The binder covered a mostly helical surface of an Immunity protein 30 domain-containing protein from Bhargavaea, running from a cluster of acidic side chains across a hydrophobic patch to a loop near the C-terminus. Nothing was tested at the bench: the structures and all changes in binding were model predictions.

Target sequence: MSPARSKLIDYEKLPDIISTAELNKLFKEVLELYQQKVYKSHEFLEILFELASRQALTYEILAPEIKSEIDKELCELWNTETYDEVDANLSIVLMLGLENCFEKIKKSLDEDQMSPEIRLEIEQAIKEAGDNISDPYWGMKE

Starting design, a 70-residue minibinder: PEKAIKRQKVYLRVSLDVIGYRYGRKIRRVRREKGNSEEGQEEIEELLEKAIEQKEKAIERFEEAMAALQ

Computed backbone of the complex, before any changes:
Amino acid sequence: MSPARSKLIDYEKLPDIISTAELNKLFKEVLELYQQKVYKSHEFLEILFELASRQALTYEILAPEIKSEIDKELCELWNTETYDEVDANLSIVLMLGLENCFEKIKKSLDEDQMSPEIRLEIEQAIKEAGDNISDPYWGMKE
Amino acid sequence: PEKAIKRQKVYLRVSLDVIGYRYGRKIRRVRREKGNSEEGQEEIEELLEKAIEQKEKAIERFEEAMAALQ
């Protein structure tokens, strides 16, 4: 049994309400393991999706240094070939407010060839974010 | 008291959005894997029912929190 499969199952079972301190530790741990090649790209994305959804429930923006590292890794990971990876990456970008990856994603509409389904997902994410990618809670402050 | 009410409303909105992200991804995956098959349609219906159940639980928690503030 690979460590990545076991880690993915564990992250799905995390409580929805987790302290920001514990989430910071989990994000740092996952980043380190990915950089050490423990996770494949799709495994990393699935784990990040689980952590990002719990970060969203804190109603706090992720610590800047951690957010910056995730943004960089997702920029490097971004591709327009695998629908499930596109879907996960877009969701994480929107939930965490990853500005640099979002700019790369927008440019890929003009620079990459992609399936119609992937193009629609990207276009929908752009419409959803509007001008407020940097603040994922923007529409909730009114 | 007004600050606590605003906090609860925001928490409800975030909870509903997170449920949407989770179940939206699951449904999109089923559509890609099983298309318009009977099996795919049944699985999507089950996922929609679970999403509704989770949203209803979030609303119930919100209503309980609001009642406690009154």
């Amino acid at each position: 049994m690979s460590p990545a499969r076991s880690k993915l199952i564990d992250y799905e079972k995390l409580p929805d309400i987790i302290s920001t301190a514990e989430l910071n530790k989990l994000f740092k741990e996952v980043l380190e393991l990915y950089q050490q090649k423990v996770y494949k790209s799709h495994e990393f994305l699935e784990i990040l999706f689980e952590l990002a959804s719990r970060q969203a429930l804190t109603y706090e923006i992720l610590a800047p240094e951690i957010k910056s590292e995730i943004d960089k890794e997702l920029c490097e990971l971004w591709n327009t070939e695998t629908y499930d990876e596109v879907d996960a990456n877009l969701s994480i970008v929107l939930m965490l407010g990853l500005e640099n990856c979002f700019e790369k994603i927008k440019k890929s509409l003009d620079e990459d060839q992609m399936s119609p389904e992937i193009r629609l997902e990207i276009e929908q994410a752009i419409k959803e974010a509007g001008d407020n990618i940097s603040d994922p809670y923007w529409g909730m402050k009114e | 008291p007004e600050k606590a009410i605003k906090r609860q409303k925001v928490y409800l909105r975030v909870s509903l959005d997170v449920i949407g992200y989770r179940y939206g991804r699951k449904i999109r995956r089923v559509r890609r894997e099983k298309g318009n098959s009977e099996e795919g349609q049944e699985e999507i219906e089950e996922l929609l029912e679970k999403a509704i159940e989770q949203k209803e639980k979030a609303i119930e928690r919100f209503e309980e929190a609001m009642a406690a503030l009154q």

The binder lay against this surface along its first helix. Its V10 and V14 sat toward the target's Y59 and the loop bearing Y137 and M140, its Y21 met the hydrophobic patch at F49, L94 and M95, and its R25, R28 and R29 faced the acids E46, D84 and D87. Every replacement below was in the binder, on the first helix unless noted.

The first variant, R28K, replaced an arginine that lay against the target's D87 and formed a salt bridge with it. Predicted binding was greatly improved, and this became the best design so far. The lysine kept the bridge, added one to the target's E121 and packed against Y83. Its compact charged tip may have fitted between the acids better than arginine's broad one, although contacts also shifted around the binder's V10, Y11 and R13.

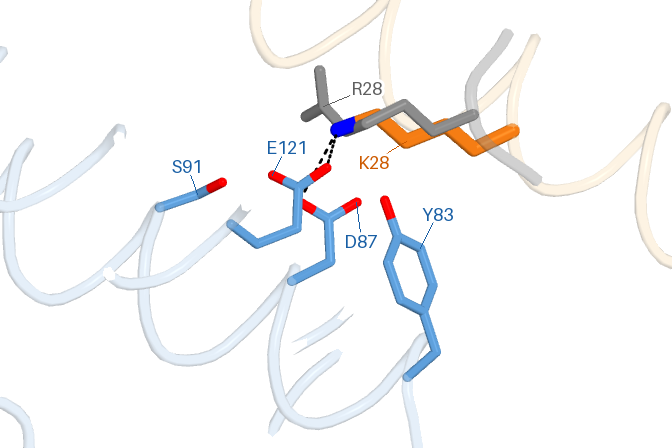
R28K, with the old side chain in gray, the new one in orange, and the target's Y83, D87, S91 and E121 in blue. Each close-up shows one of several predicted models, with close polar atoms joined by dashes; the text follows the consensus of the predictions, so the two can differ.

R13L changed an arginine that rested on the target's W138 and hydrogen-bonded to the backbone of P136 and W138. Predicted affinity fell sharply. Leucine only grazed the target's M140. Its side chain cannot donate hydrogen bonds, so this end of the helix probably lost its hold on the loop.

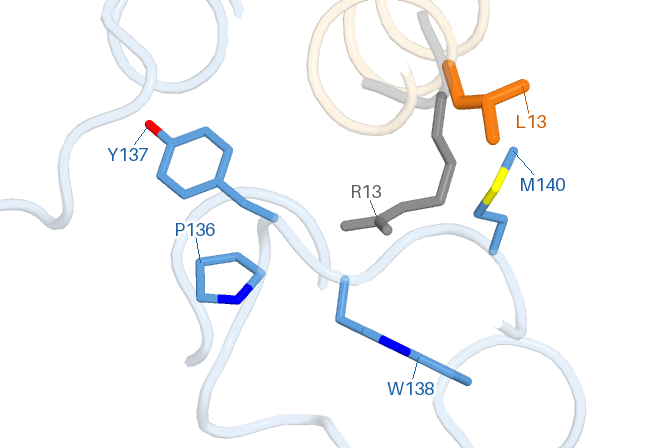
R13L beside the target's P136, Y137, W138 and M140.

R7E and Y21R were made together. R7 had touched the target's M140, while Y21 had packed against F49, S91, L94 and M95 and hydrogen-bonded to E128. The pair was predicted to improve binding, and both were carried forward. E7 had no lasting contact, whereas R21 still lay on F49, L94 and M95 and formed a salt bridge with E128. Arginine plausibly suited a hydrophobic patch with an acid at its edge, but neither replacement was tested alone, so the credit could not be assigned.

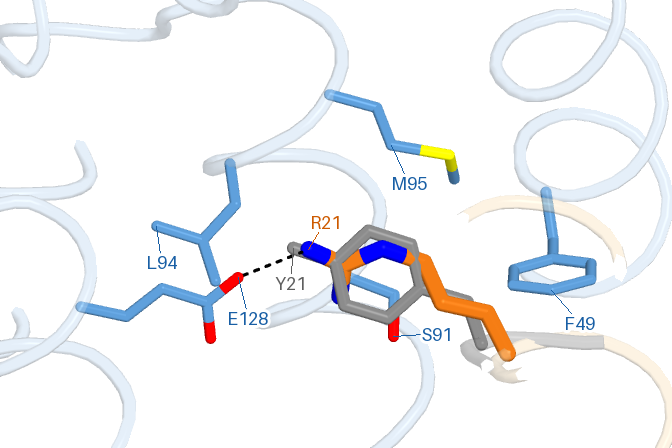
Y21R among the target's F49, S91, L94, M95 and E128.

E60A, on the second helix, replaced a glutamate with no persistent target contact. Predicted binding was essentially unchanged, and the variant was not kept. Alanine made no steady contact either, as expected away from the interface.

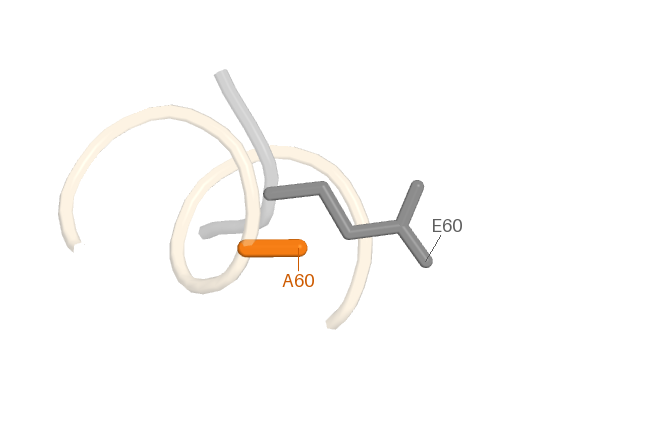
E60A, with no target residue near enough to be drawn.

K26E reversed the charge of a lysine that formed a salt bridge with the target's E12. The variant was inferior by the score. The glutamate found no stable partner, and the binder's R25 lost its bridge to the target's D84. Another acid was probably a poor match for this negatively charged region.

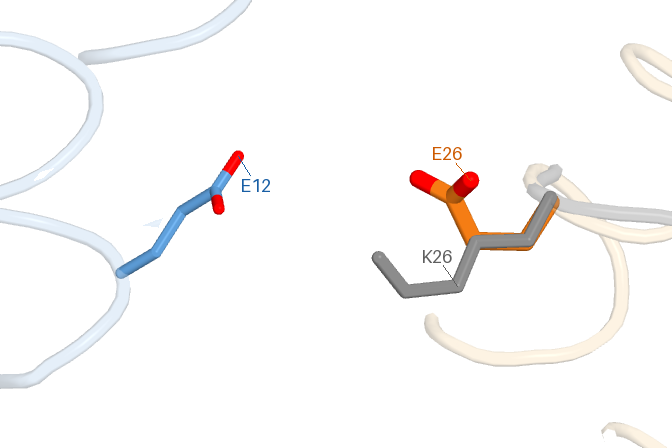
K26E near the target's E12.

R25G removed a side chain that bridged to the target's E46, D84 and D87 and packed against F49 and A88. Predicted binding was strongly reduced. Glycine scarcely reached D87, and the binder's R21 lost contact with the target's L94. Charge pairing and packing disappeared together, and glycine may also have loosened the helix.

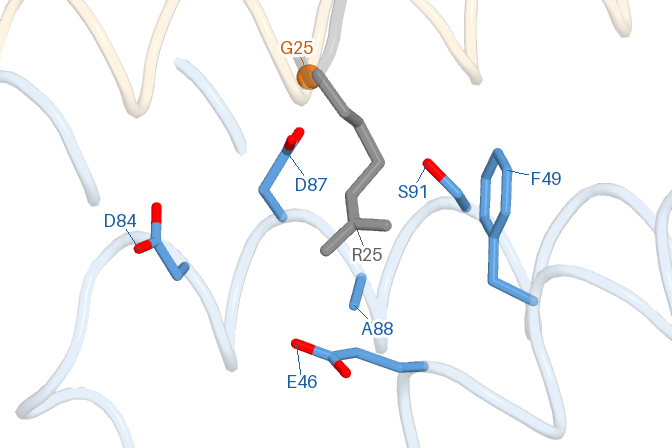
R25G with the target's E46, F49, D84, D87 and A88.

R25Q and K26S made that same arginine neutral, along with the neighboring lysine that paired with the target's E12. Together they were predicted to impair binding severely. Q25 retained only the packing on F49, and S26 held no steady contact. The lost salt bridges were the likely cause, though each position's share was unknown.

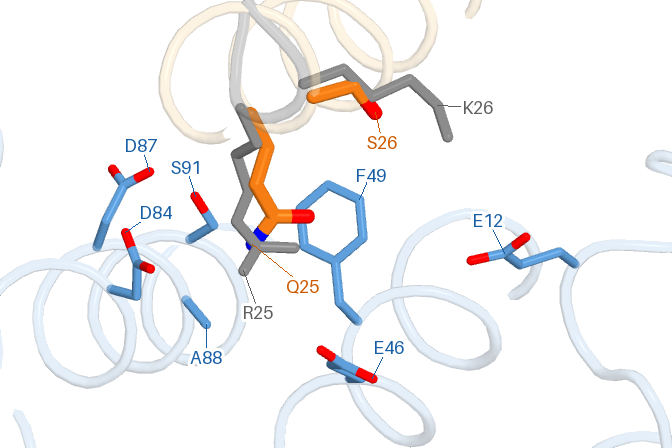
R25Q and K26S facing the target's E12, E46, F49, D84 and D87.

V10Y was combined with R22N. The valine had sat against the target's Y59, M140 and K141; the arginine had bridged to D16 and packed on F49, close to the like-charged R54. This variant was far inferior by the score. The model could not place the binder with confidence, so no new contacts could be read. Crowding by the tyrosine, loss of the D16 bridge, or both might have been responsible.

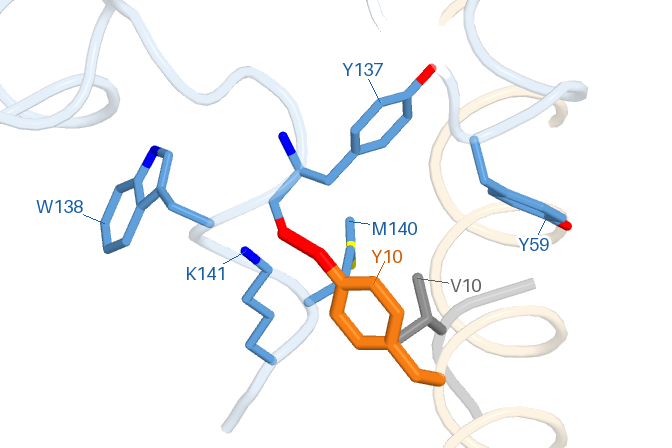
V10Y with the target's Y59, Y137, W138, M140 and K141.

R13Q replaced an arginine that, in the best design so far, hydrogen-bonded to the backbone of the target's M140 and lay against M140 and E142. A large fall in predicted affinity followed. Glutamine still touched M140 but made no backbone hydrogen bond. Taken with the leucine variant, this suggested that the loop called for arginine's reach and charged hydrogen-bonding group, and that polarity alone was not enough.

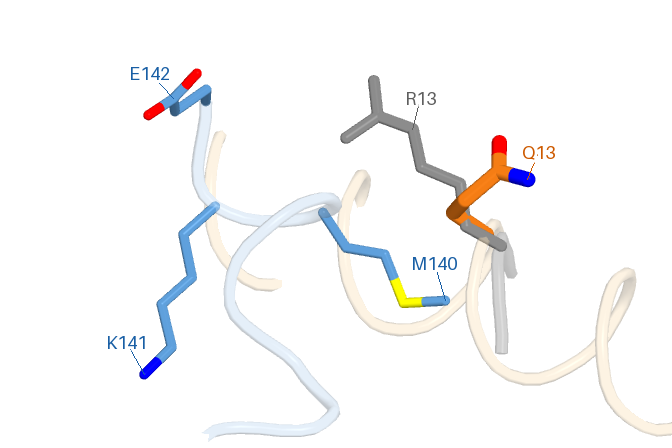
R13Q next to the target's M140, K141 and E142.

S15D changed a serine that only brushed the target's L57. The variant was superior by the score and became the best design so far. The aspartate hydrogen-bonded to the target's Y59, whose hydroxyl is a natural donor to a carboxylate. That bond may explain the gain, but the loop contacts also rearranged: the binder's V10 moved from Y59 to Y137 and G139, its R13 left M140, and its E7 came to rest there.

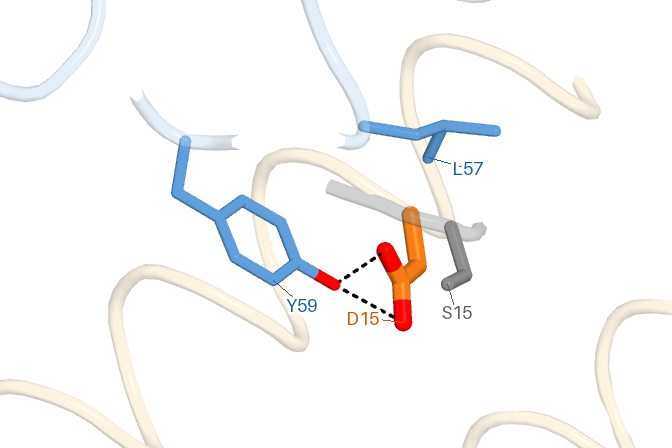
S15D beside the target's L57 and Y59.

R25K exchanged the arginine that bridged to the target's E46, D84 and D87, packed on F49 and A88, and now also bonded to the D84 backbone. Predicted binding stayed about level, and arginine was retained. Lysine kept only the E46 bridge and the F49 packing, and the binder's K28 and R29 lost bridges too. A long, positive side chain apparently mattered more here than the full network.

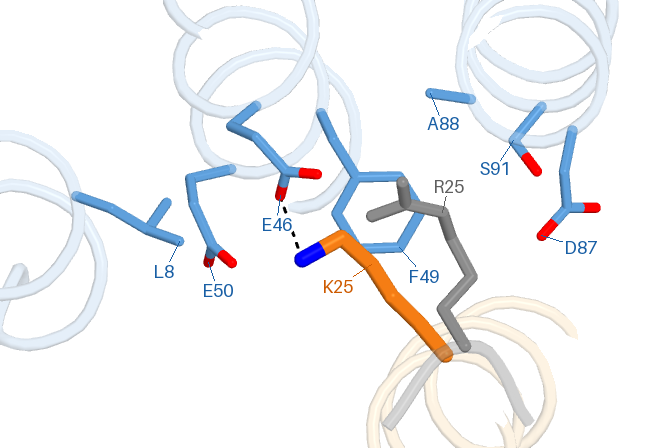
R25K with the target's E46, F49, E50, D87 and A88.

E7M replaced the glutamate resting on the target's M140. Predicted affinity hardly moved, so E7 stayed. Methionine made only glancing contact with M140, suggesting that this position offered little hydrophobic surface to gain.

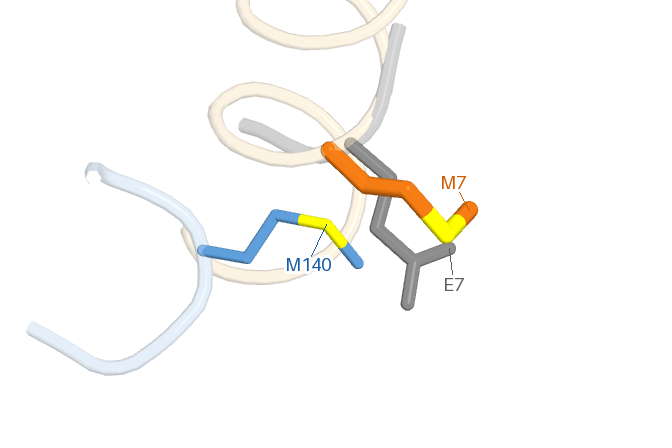
E7M near the target's M140.

Y11K replaced a tyrosine packed against the target's Y59 and M140. The variant was about equal by the score and was not adopted. Lysine touched the same residues, its hydrocarbon stem presumably standing in for the ring.

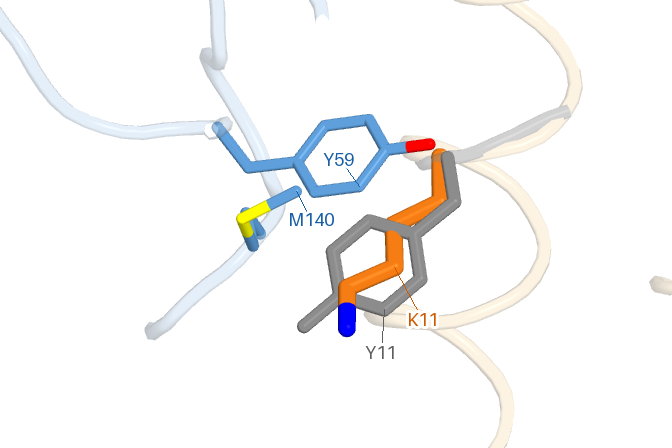
Y11K with the target's Y59 and M140.

D15W and R25V were introduced together, replacing the aspartate bonded to the target's Y59 and the arginine held among E46, D84 and D87. Predicted binding was reduced. The binder shifted on the target, with W15 lying against D16, I17 and L57, and V25 against F49 alone. The new packing seemingly did not make up for the lost polar contacts, though the effects of the two replacements could not be separated.

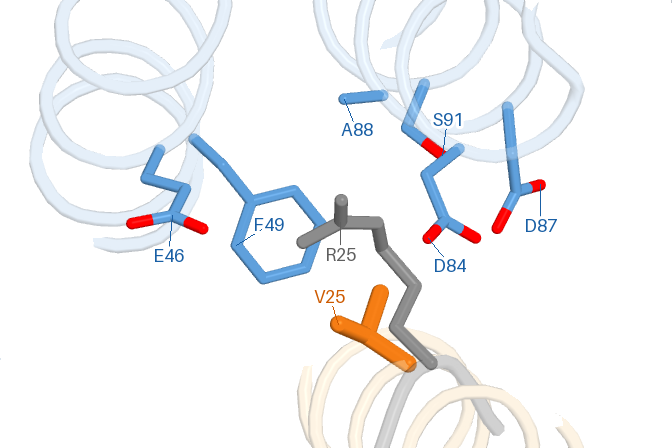
R25V, from the variant with D15W, facing the target's E46, F49, D84 and D87.

R25F put an aromatic ring in place of the arginine that spanned the target's F49 and the acidic cluster. It was predicted to impair binding. Phenylalanine packed against E46, F49 and A88 but could form no salt bridges, and the binder's R29 lost its bridge to D84. Because the penalty was smaller than with glycine, packing probably supplied part of this position's value and charge another part.

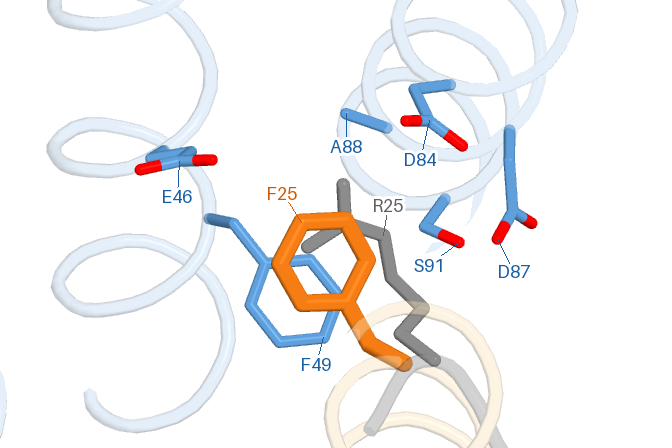
R25F among the target's E46, F49, D84, D87 and A88.

R29K replaced an arginine paired with the target's E46 and D84. Predicted binding showed no real change, and R29 remained. Lysine held on to E46 alone, which, with the positive charge preserved, appeared to be sufficient.

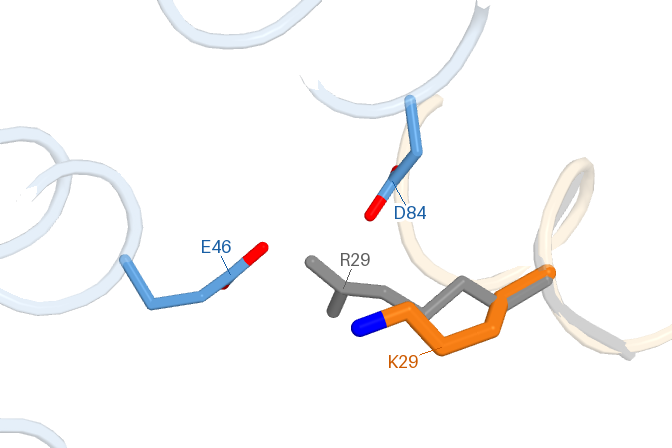
R29K with the target's E46 and D84.

R21G removed the arginine that lay across the target's F49, S91, L94 and M95, hydrogen-bonded to S91 and bridged to E128. Predicted affinity fell. Glycine made only marginal contact with F49, so the likely costs were an uncovered hydrophobic patch and the loss of the polar links at its rim.

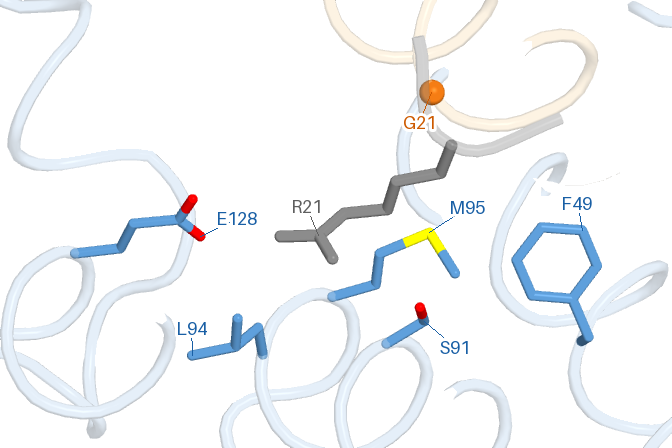
R21G with the target's F49, S91, L94, M95 and E128.

D17E was paired with R25V. The aspartate had only skimmed the target's M95, while the arginine had engaged E46, F49, D84, D87 and A88. The combination was predicted to impair binding greatly. E17 made no lasting contact and V25 touched only F49; the binder's V14 also lost the target's A56, and its R29 lost D84. Losing the charge at position 25 fitted the earlier results, but the contacts did not clearly explain why this pair fared worse than D15W with R25V.

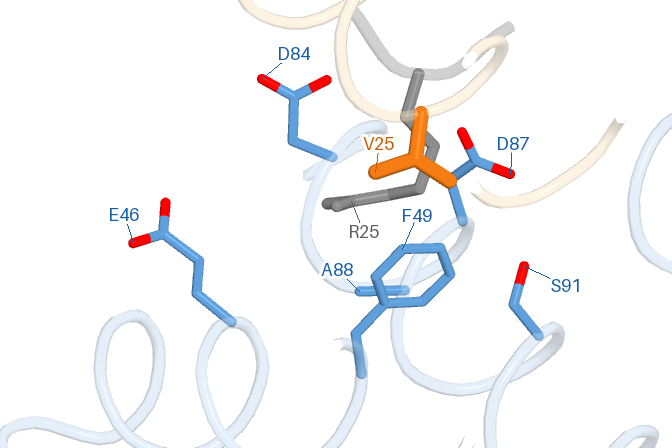
R25V, from the variant with D17E, beside the target's E46, F49, D84 and D87.

Y11F removed the hydroxyl from the tyrosine lying on the target's Y59 and M140. Predicted binding was practically the same, and tyrosine was kept. Phenylalanine packed on the same residues, so the hydroxyl seemed to contribute little.

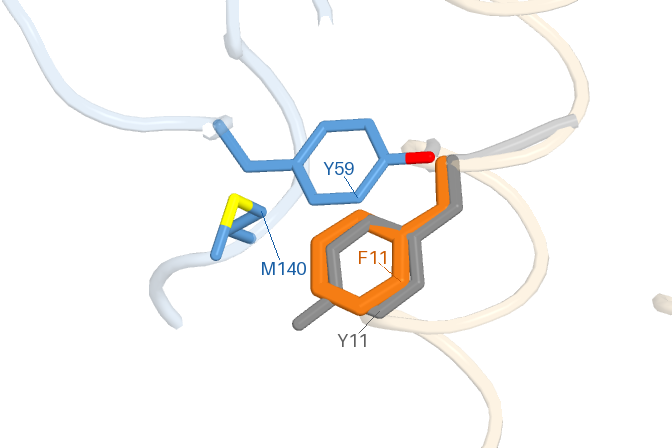
Y11F against the target's Y59 and M140.

The best design overall carried R7E, S15D, Y21R and R28K. It was far superior to the starting design by the score, and its interface was predicted with confidence.

Final design: PEKAIKEQKVYLRVDLDVIGRRYGRKIKRVRREKGNSEEGQEEIEELLEKAIEQKEKAIERFEEAMAALQ

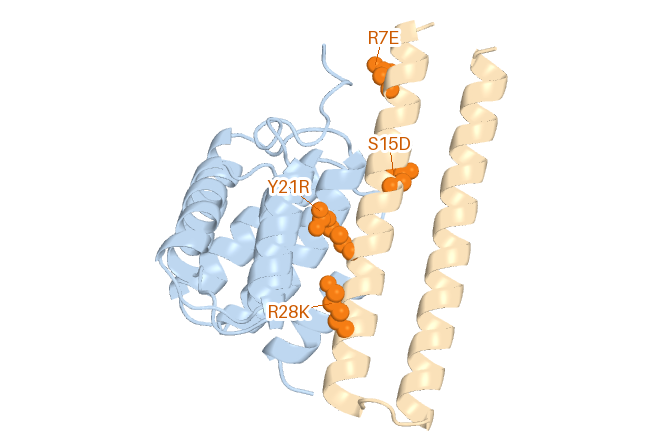
The final complex, with the target in pale blue, the binder in pale orange and the side chains that differ from the start as orange spheres.

Against this target, the predictions favored a helix presenting long, positive side chains to the acidic cluster. That meant arginine or lysine at binder positions 25 and 29, facing the target's E46 and D84, and lysine at 28, reaching D87 and E121. At position 21 they favored a side chain large enough to cover the target's F49, L94 and M95, with arginine also able to pair with E128. Toward the other end, they favored arginine at 13 to hydrogen-bond to the target's loop backbone, and aspartate at 15 to accept a hydrogen bond from Y59.

The binder's V10, V14 and V18 supplied compact hydrophobic packing and its R22 paired with the target's D16, although none was varied alone. Positions 7, 11 and 60 tolerated the replacements tried. The predictions argued against an uncharged residue at 25, leucine or glutamine at 13, glycine at 21, an acid at 26, and the combination of tyrosine at 10 with asparagine at 22.